# Designing a minibinder against a putative bacterial GTP-binding protein

The target is a putative lipopolysaccharide core biosynthesis GTP-binding protein from Gammaproteobacteria, or possibly one domain of it. The site consists of largely hydrophobic β-strands with an adjoining helix and loops. The 65-residue starting binder pairs its own strand with one of these and brings three helices against the surrounding surface.

Target sequence: MSMVDSVLLVVDAFDGPMPQTRFVTKKAFAYGLKPIVVINKVDRPGARPDWVVDQVFDLFVNLDATDEQLDFPIVYASALNGIAVWTTKIWRKT

Starting binder: DGGNYVFIISHKEIEEALEKYLRGEVKSENKVEVLAKMLAAAIIKGDKELVKEILKRLAKKLEEQ

In silico complex, binder last:
């Protein structure tokens, strides 16, 4: 049953999730919404896309995301090149 | 807020956006809210080329705000 509403979270690759993002995400998770994450501006100088993914994951854990919510799709994007790379897991397992 | 955006998208809106894509109705879309719905649908469907196309338009629109 893929009848679950979604929350699309767009976060730039510099600053990570902001306080308003946390508030809205908390509300979305309480309603069982399925997160979809876009990390934007990954090709600009100073971008920290892997760090930002870590921050988003930590945010979700702190908001008591379910295992299913933690298995969110991630897309990396750049307006200049239209780059799209995704994963269905947390970014890294090193 | 500084490059962060949050869109709440119902499953019905995602299904409608996917139907528009299948009918070929997405070429001229420029509205941020509609592009966000189409993006979510493309990501869920796993259509990487469509994701790339929509992201390019959406990212441009978000920078104009």
């Amino acid at each position: 049953m893929s009848m679950v509403d979604s929350v699309l979270l767009v976060v730039d690759a510099f600053d990570g999730p902001m306080p308003q993002t946390r508030f809205v995400t908390k509300k979305a998770f309480a309603y069982g919404l399925k997160p979809i994450v876009v990390i934007n501006k990954v090709d600009r100088p100073g971008a920290r896309p892997d760090w930002v993914v870590d921050q988003v994951f930590d945010l979700f854990v702190n908001l008591d995301a379910t295992d299913e919510q933690l298995d969110f799709p991630i897309v990396y994007a750049s307006a200049l090149n239209g780059i799209a790379v995704w994963t269905t897991k947390i970014w890294r397992k090193t | 807020d500084g490059g962060n955006y949050v869109f709440i998208i119902s499953h019905k809106e995602i299904e409608e956006a996917l139907e528009k894509y299948l009918r070929g109705e997405v070429k001229s879309e420029n509205k941020v809210e509609v592009l966000a719905k189409m993006l979510a649908a493309a990501i869920i469907k796993g259509d990487k080329e469509l994701v790339k196309e929509i992201l390019k338009r959406l990212a441009k629109k978000l920078e104009e705000q």

All structures and binding outcomes here are computed predictions, not measurements. Each candidate is made from and compared with the template, the best design so far.

## I9D/G46M

Binder Ile9 makes a backbone hydrogen bond with target Ser6 along the paired strands, while Gly46, in a loop, grazes target Trp86. Predicted affinity falls sharply, and the template stays. The binder can no longer be placed reliably, so contacts offer no explanation, though aspartate is a poor strand former and may disturb the pairing.

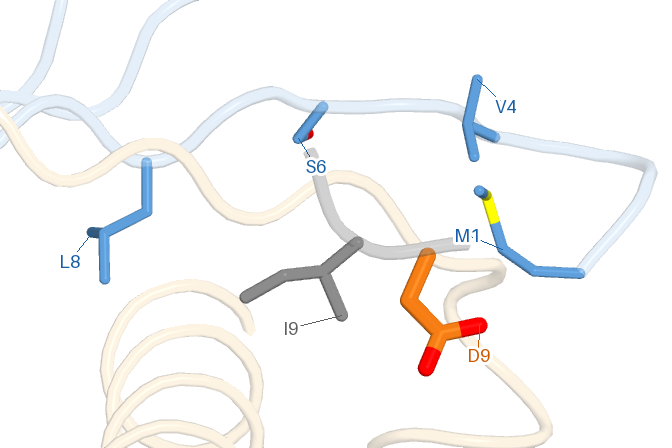
I9D, with the old side chain in gray, the new one in orange, and target Met1, Val4, Ser6 and Leu8 in blue. Dashes in these pictures mark polar contacts in a single prediction; the text follows the consensus of the predictions, so the two can differ.

## I44K/E63F

Ile44, in the binder's second helix, rests on target Ile36. Glu63, in the third, forms a salt bridge with target Arg44 and touches Ala79. The modelled interaction gets weaker, so neither mutation is kept. Lys44 only brushes target Val4, Ser6 and Ile36, and Phe63 lies against target Lys41. Lost hydrophobic packing, the lost salt bridge or both could be responsible.

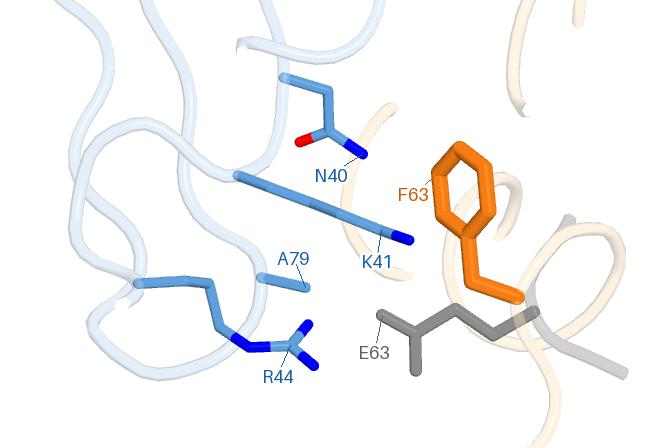
E63F beside target Asn40, Lys41, Arg44 and Ala79.

## V6F/I9F/L39F

On the binder's strand, Val6 meets target Val24 and Ile9 pairs with target Ser6. Leu39, in the second helix, lightly contacts target Leu8 and Val38. The combination is predicted to be very harmful and is discarded. No dependable binding mode emerges, perhaps because three aromatic rings crowd the interface or the binder's own core.

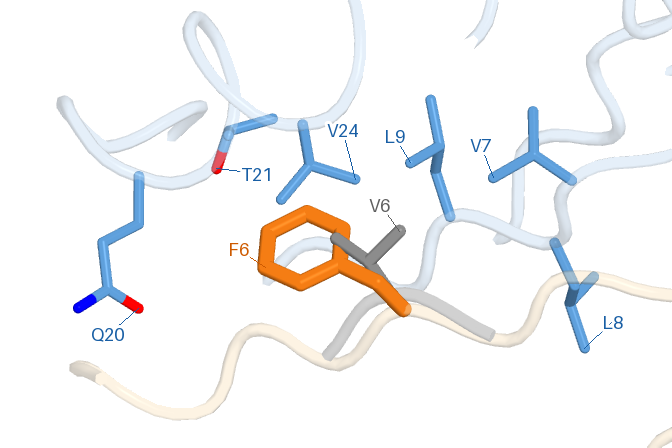
V6F among target Val7, Leu9, Gln20, Thr21 and Val24.

## S10T/I14Q/E63D

The binder's loop residue Ser10 and first-helix residue Ile14 just reach target Asp5 and Ser6, respectively, and Glu63 pairs with target Arg44. Predicted affinity hardly moves, leaving the template in place. Thr10 sits against Asp5, Gln14 hydrogen-bonds to Ser6, and Asp63 preserves the salt bridge. The new polar contact may only repay the cost of displacing water.

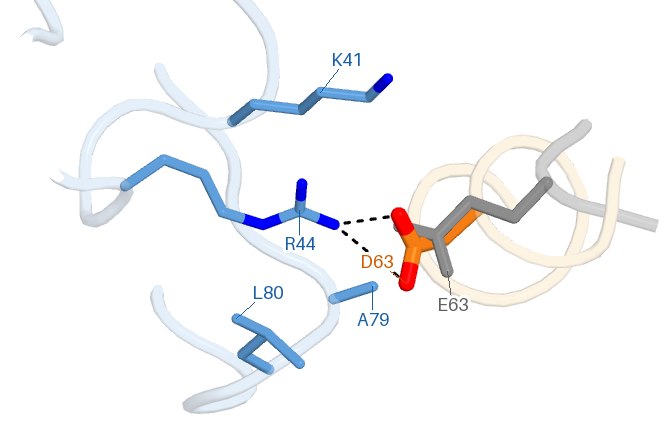
E63D with target Lys41, Arg44, Ala79 and Leu80.

## S10Y/A36V

Binder Ser10 has marginal contact with target Asp5, as does Ala36, in the second helix, with target Leu8. This pair is predicted to weaken binding and is dropped. Tyr10 leans on Asp5, but Val36 gains no packing, and binder Asn4 trades its hydrogen bond to target Thr21 for one to the Asp12 backbone. The contacts give no clear cause, although β-branched valine suits a helix less well than alanine.

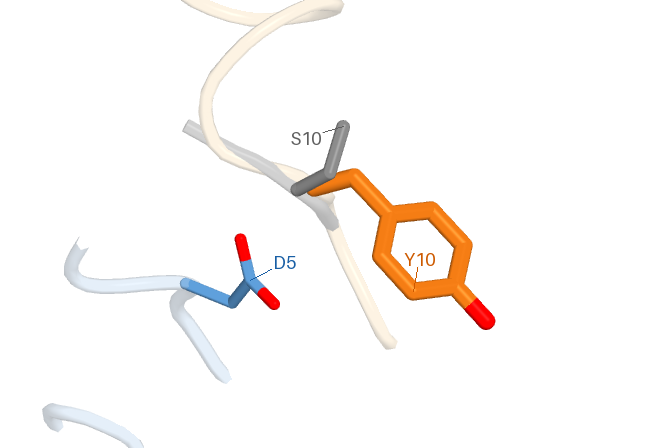
S10Y next to target Asp5.

## S10K/G46F/E63D

Binder Ser10 and Gly46 skim target Asp5 and Trp86, while Glu63 engages target Arg44 and Ala79. The mutations are predicted to be harmless but bring no gain, so the template stands. Lys10 and Phe46 settle against Asp5 and Trp86, whereas Asp63 loses steady contact. Either the salt bridge matters little or the added packing offsets its loss. Binder Asn4 switches partners as in the previous candidate, suggesting that this switch is tolerable.

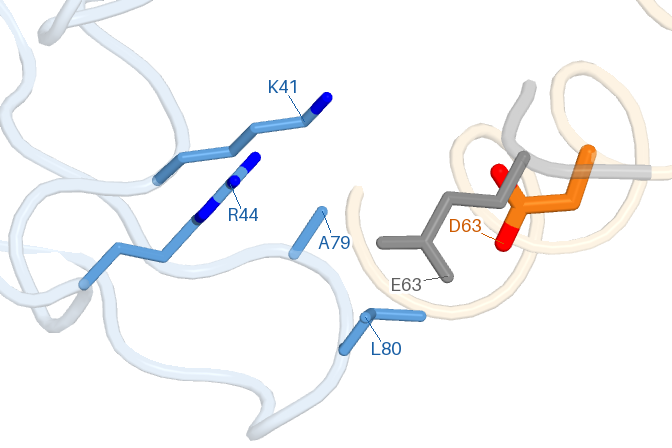
E63D near target Lys41, Arg44, Ala79 and Leu80.

## I9Y/I14Y/I44W

Three binder isoleucines become aromatic: Ile9, paired with target Ser6; Ile14, just within reach of that serine; and Ile44, on target Ile36. Predicted affinity falls, and the candidate is set aside. Yet Tyr9 retains the backbone bond, Tyr14 hydrogen-bonds to target Val4 and Ser6, and Trp44 spreads over target Val4, Lys34, Ile36 and Pro73. These richer contacts do not explain the loss, which might reflect strain from fitting the rings.

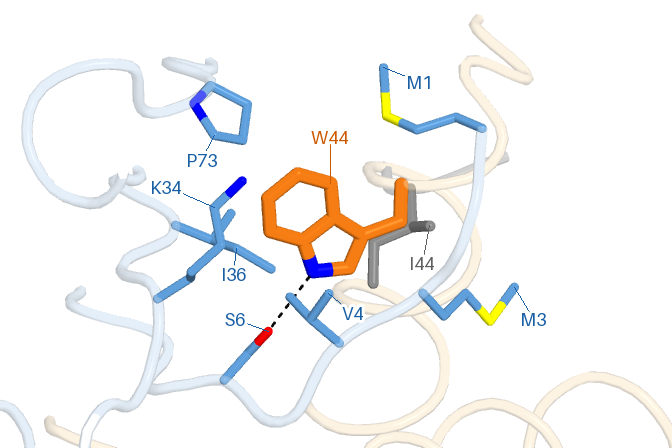
I44W with target Val4, Ser6, Lys34, Ile36 and Pro73.

## H11K/A59V

His11, in the binder's first helix, touches target Met3 and hydrogen-bonds to its backbone and to Asp5. Ala59, in the third helix, contacts target Ala79. The modelled interaction gets stronger, and this candidate becomes the template.

Lys11 keeps the backbone bond to Asp5, gives up the other hydrogen bonds and lies along target Met3 and Val4. Val59 reaches target Asn40 as well as Ala79, and binder Ile14 and Glu15 now meet Met3. Better packing in both regions is a plausible cause, but the two mutations cannot be judged separately.

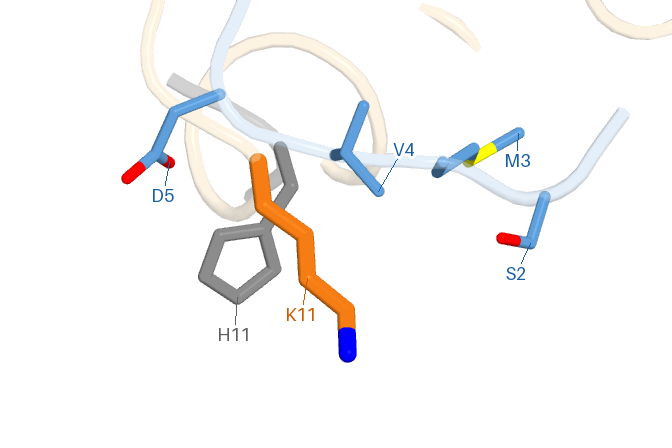
H11K alongside target Ser2, Met3, Val4 and Asp5.

## N4K/I9K/K52D

Asn4, just before the binder's strand, contacts target Val11 and hydrogen-bonds to Thr21 and the Met18 backbone. Ile9 pairs with target Ser6, and Lys52, in the third helix, has no lasting target partner. The set is predicted to weaken binding greatly and is not kept. With no trustworthy complex to inspect, one guess is that lysine cannot reproduce asparagine's short-range hydrogen bonds. A charge at position 9 is also suspect.

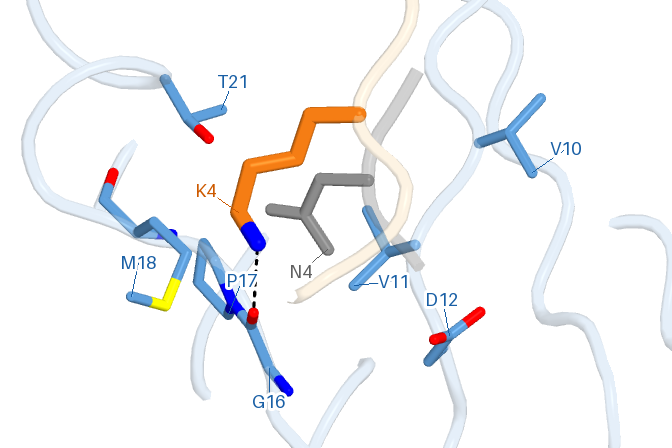
N4K amid target Val11, Asp12, Gly16, Met18 and Thr21.

## G3S/K45M

Gly3, in the binder's opening loop, brushes target Val10, Val11 and Asp12, and Lys45, in the second helix, grazes target Met3. The modelled interaction stays about the same, and the template is retained. Ser3 hydrogen-bonds to Asp12, while Met45 finds no stable partner. Both positions seem peripheral.

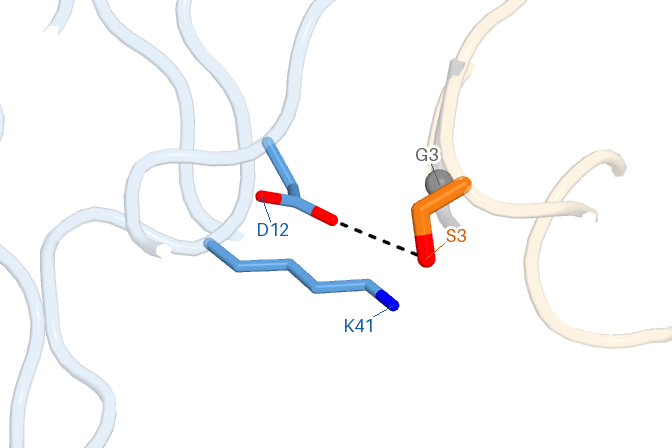
G3S with target Asp12 and Lys41.

## I9V/I44N

Binder Ile9 pairs with target Ser6, and Ile44 in this template nestles against target Met1, Met3 and Ile36. Predicted affinity falls, so both isoleucines stay. Val9 maintains the backbone bond, but Asn44 disengages and binder Glu15 leaves Met3. A short polar side chain probably suits this hydrophobic patch poorly, though I9V may contribute.

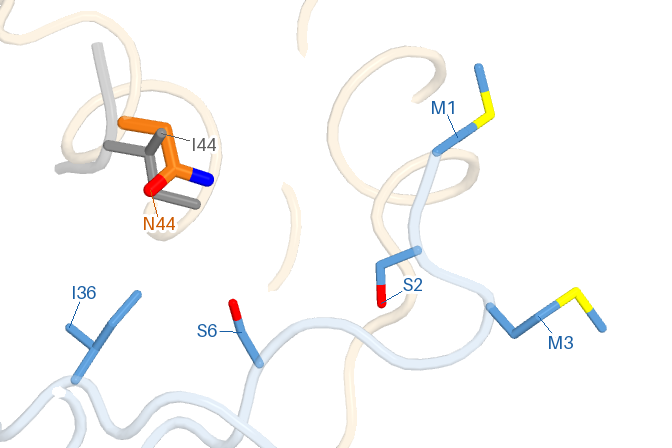
I44N near target Met1, Met3, Ser6 and Ile36.

## I14F/I43L/I44L

Binder Ile14 touches target Met3. In the second helix, Ile43 fits against target Ile36, Pro73 and Val75, and Ile44 against Met1, Met3 and Ile36. Together the mutations are predicted to be harmful, and the template is unchanged. Phe14 stays on Met3, Leu43 shifts to target Val75 and Trp86, and Leu44 holds only Met3. Neither leucine covers Ile36, suggesting that shape matters here as well as hydrophobicity.

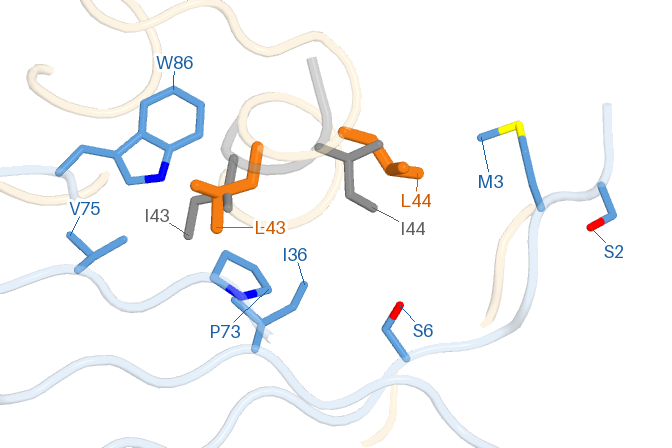
I43L and I44L with target Met3, Ile36, Pro73, Val75 and Trp86.

## A40S/L62I/E63M

Ala40, in the binder's second helix, lightly touches target Ile36. In the third, Leu62 rests on target Val10, and Glu63 currently on target Lys41. The modelled interaction weakens, and the candidate is dropped. Ser40 remains marginal, Ile62 loses Val10, and Met63 adds target Ala79. Binder Leu39 and Leu55 also come away from target Leu8 and Val38, so looser packing over the strands is the likely cost.

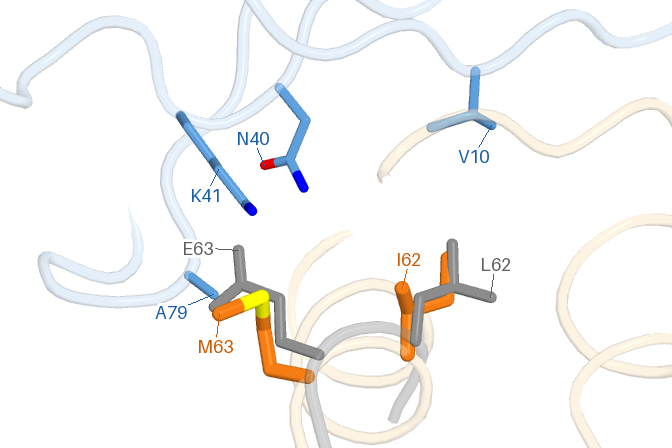
E63M and L62I beside target Val10, Asn40, Lys41 and Ala79.

## Y5I/I8N/I14F

In the binder's strand, Tyr5 pairs with and packs against target Val10, while Ile8 meets target Val7 and Leu33. Ile14 contacts target Met3. Predicted affinity falls steeply, and none of the mutations is carried forward. The binder's placement becomes uncertain. Asparagine facing hydrophobic residues is a reasonable suspect, as is the loss of the tyrosine ring.

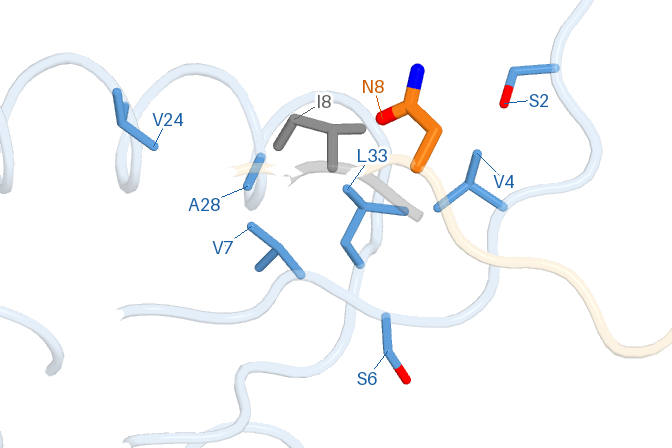
I8N among target Val7, Val24, Ala28 and Leu33.

## D1S/K11R/I44L

Asp1, at the binder's N-terminus, lies near the similarly charged target Asp12. Lys11 runs along target Met3 and Val4, and Ile44 contacts target Met1, Met3 and Ile36. Predicted affinity rises, making this the new template.

Ser1 carries no side-chain charge and grazes target Met18 and Gln20. Arg11 preserves lysine's contacts, and Leu44 covers target Met3, Lys34 and Ile36. Relief of repulsion may help, although no mutation is tested alone. Leu44 reaches Ile36 here, unlike in I14F/I43L/I44L, so its fit probably depends on its neighbors.

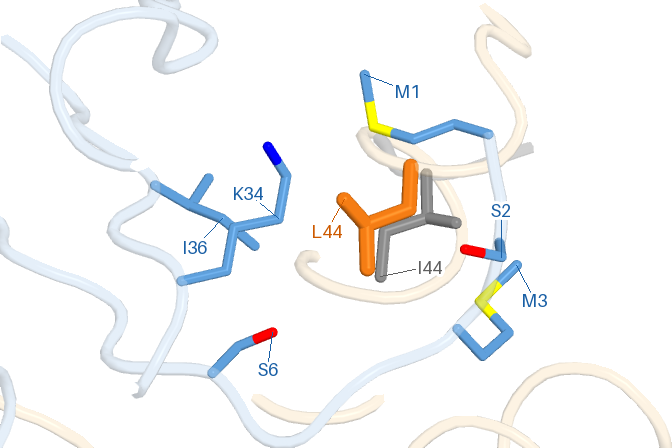
I44L with target Met1, Met3, Lys34 and Ile36.

## F7Y/L55Q/K56L

Phe7, in the binder's strand, pairs with and rests on target Leu8. In the third helix, Leu55 touches target Val38 and Ala77, and Lys56 meets target Gly82. Predicted binding is essentially unchanged, so the template stays. Tyr7 behaves like phenylalanine, Gln55 retains only Ala77, and Leu56 moves to target Ala79, joined by binder Lys60. Gains on this loop may balance losses on the strands.

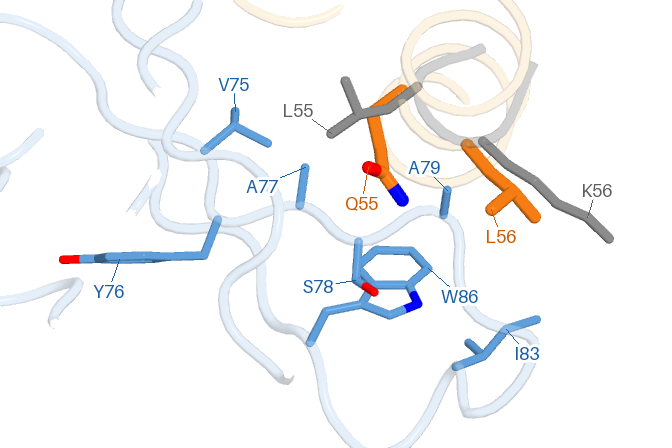
L55Q and K56L near target Val75, Ala77, Ala79 and Trp86.

## I14Q/K48R

Binder Ile14 lies on target Met3, while Lys48, in the third helix, has no persistent target contact in this template. Predicted affinity holds about level, and the mutations are not adopted. Gln14 hydrogen-bonds to target Ser6, Arg48 stays unengaged, and binder Leu44 loses Met3. The exchange of packing for a hydrogen bond appears roughly even.

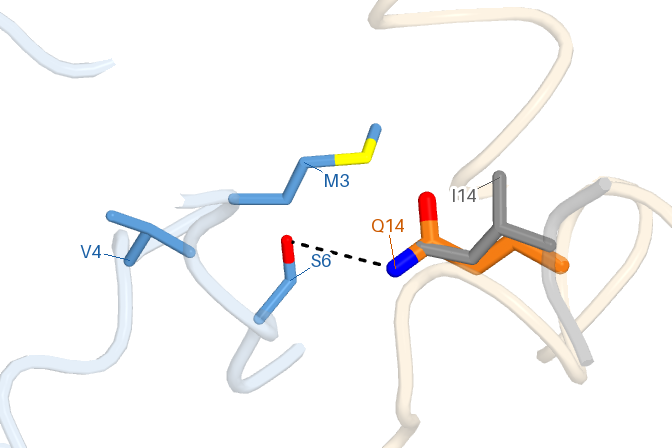
I14Q with target Met3, Val4 and Ser6.

## Final design: D1S/H11R/I44L/A59V

The best design comes from H11K/A59V followed by D1S/K11R/I44L. It is predicted to bind far more strongly than the starting binder, and its interface is modelled with confidence.

Final sequence: SGGNYVFIISRKEIEEALEKYLRGEVKSENKVEVLAKMLAAAILKGDKELVKEILKRLVKKLEEQ

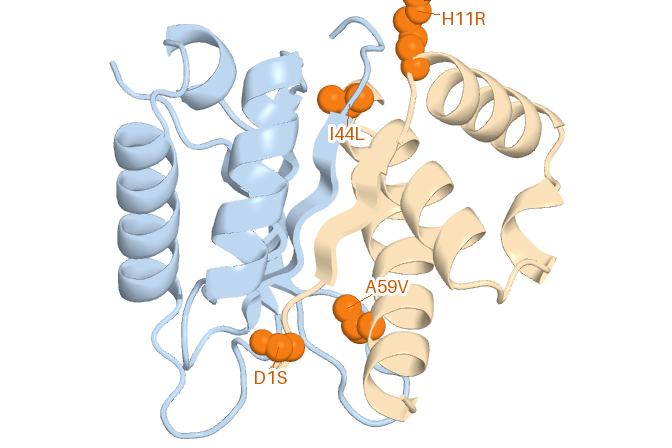
The final complex, with the target in pale blue, the binder in pale orange, and the D1S/H11R/I44L/A59V side chains as orange spheres.

## What the target wants from a binder

The predictions favor an intact strand pairing, with binder Tyr5, Phe7 and Ile9 bonded through the backbone to target Val10, Leu8 and Ser6. Between them, aliphatic Val6 and Ile8 suit target Val24, Val7 and Leu33. Binder Asn4 adds hydrogen bonds to target Thr21 and the Gly16 and Met18 backbone.

On the helices, they favor medium-sized hydrophobic side chains: Ile43 and Leu44 around target Ile36, Leu39 on target Leu8, and Val59 at target Asn40 and Ala79. The improved candidates also have a long lysine or arginine at position 11 along target Met3 and Val4, and the best lacks an acidic side chain at position 1. Binder positions 3, 14, 45 and 48 tolerate some variation, and the salt bridge from position 63 appears dispensable.

Since the mutations come in groups, these preferences are inferences. The predictions argue against charges or small polar residues at the strand's aliphatic positions, polar residues at 44, and several new aromatic rings at once. Extra contacts alone do not ensure stronger predicted binding.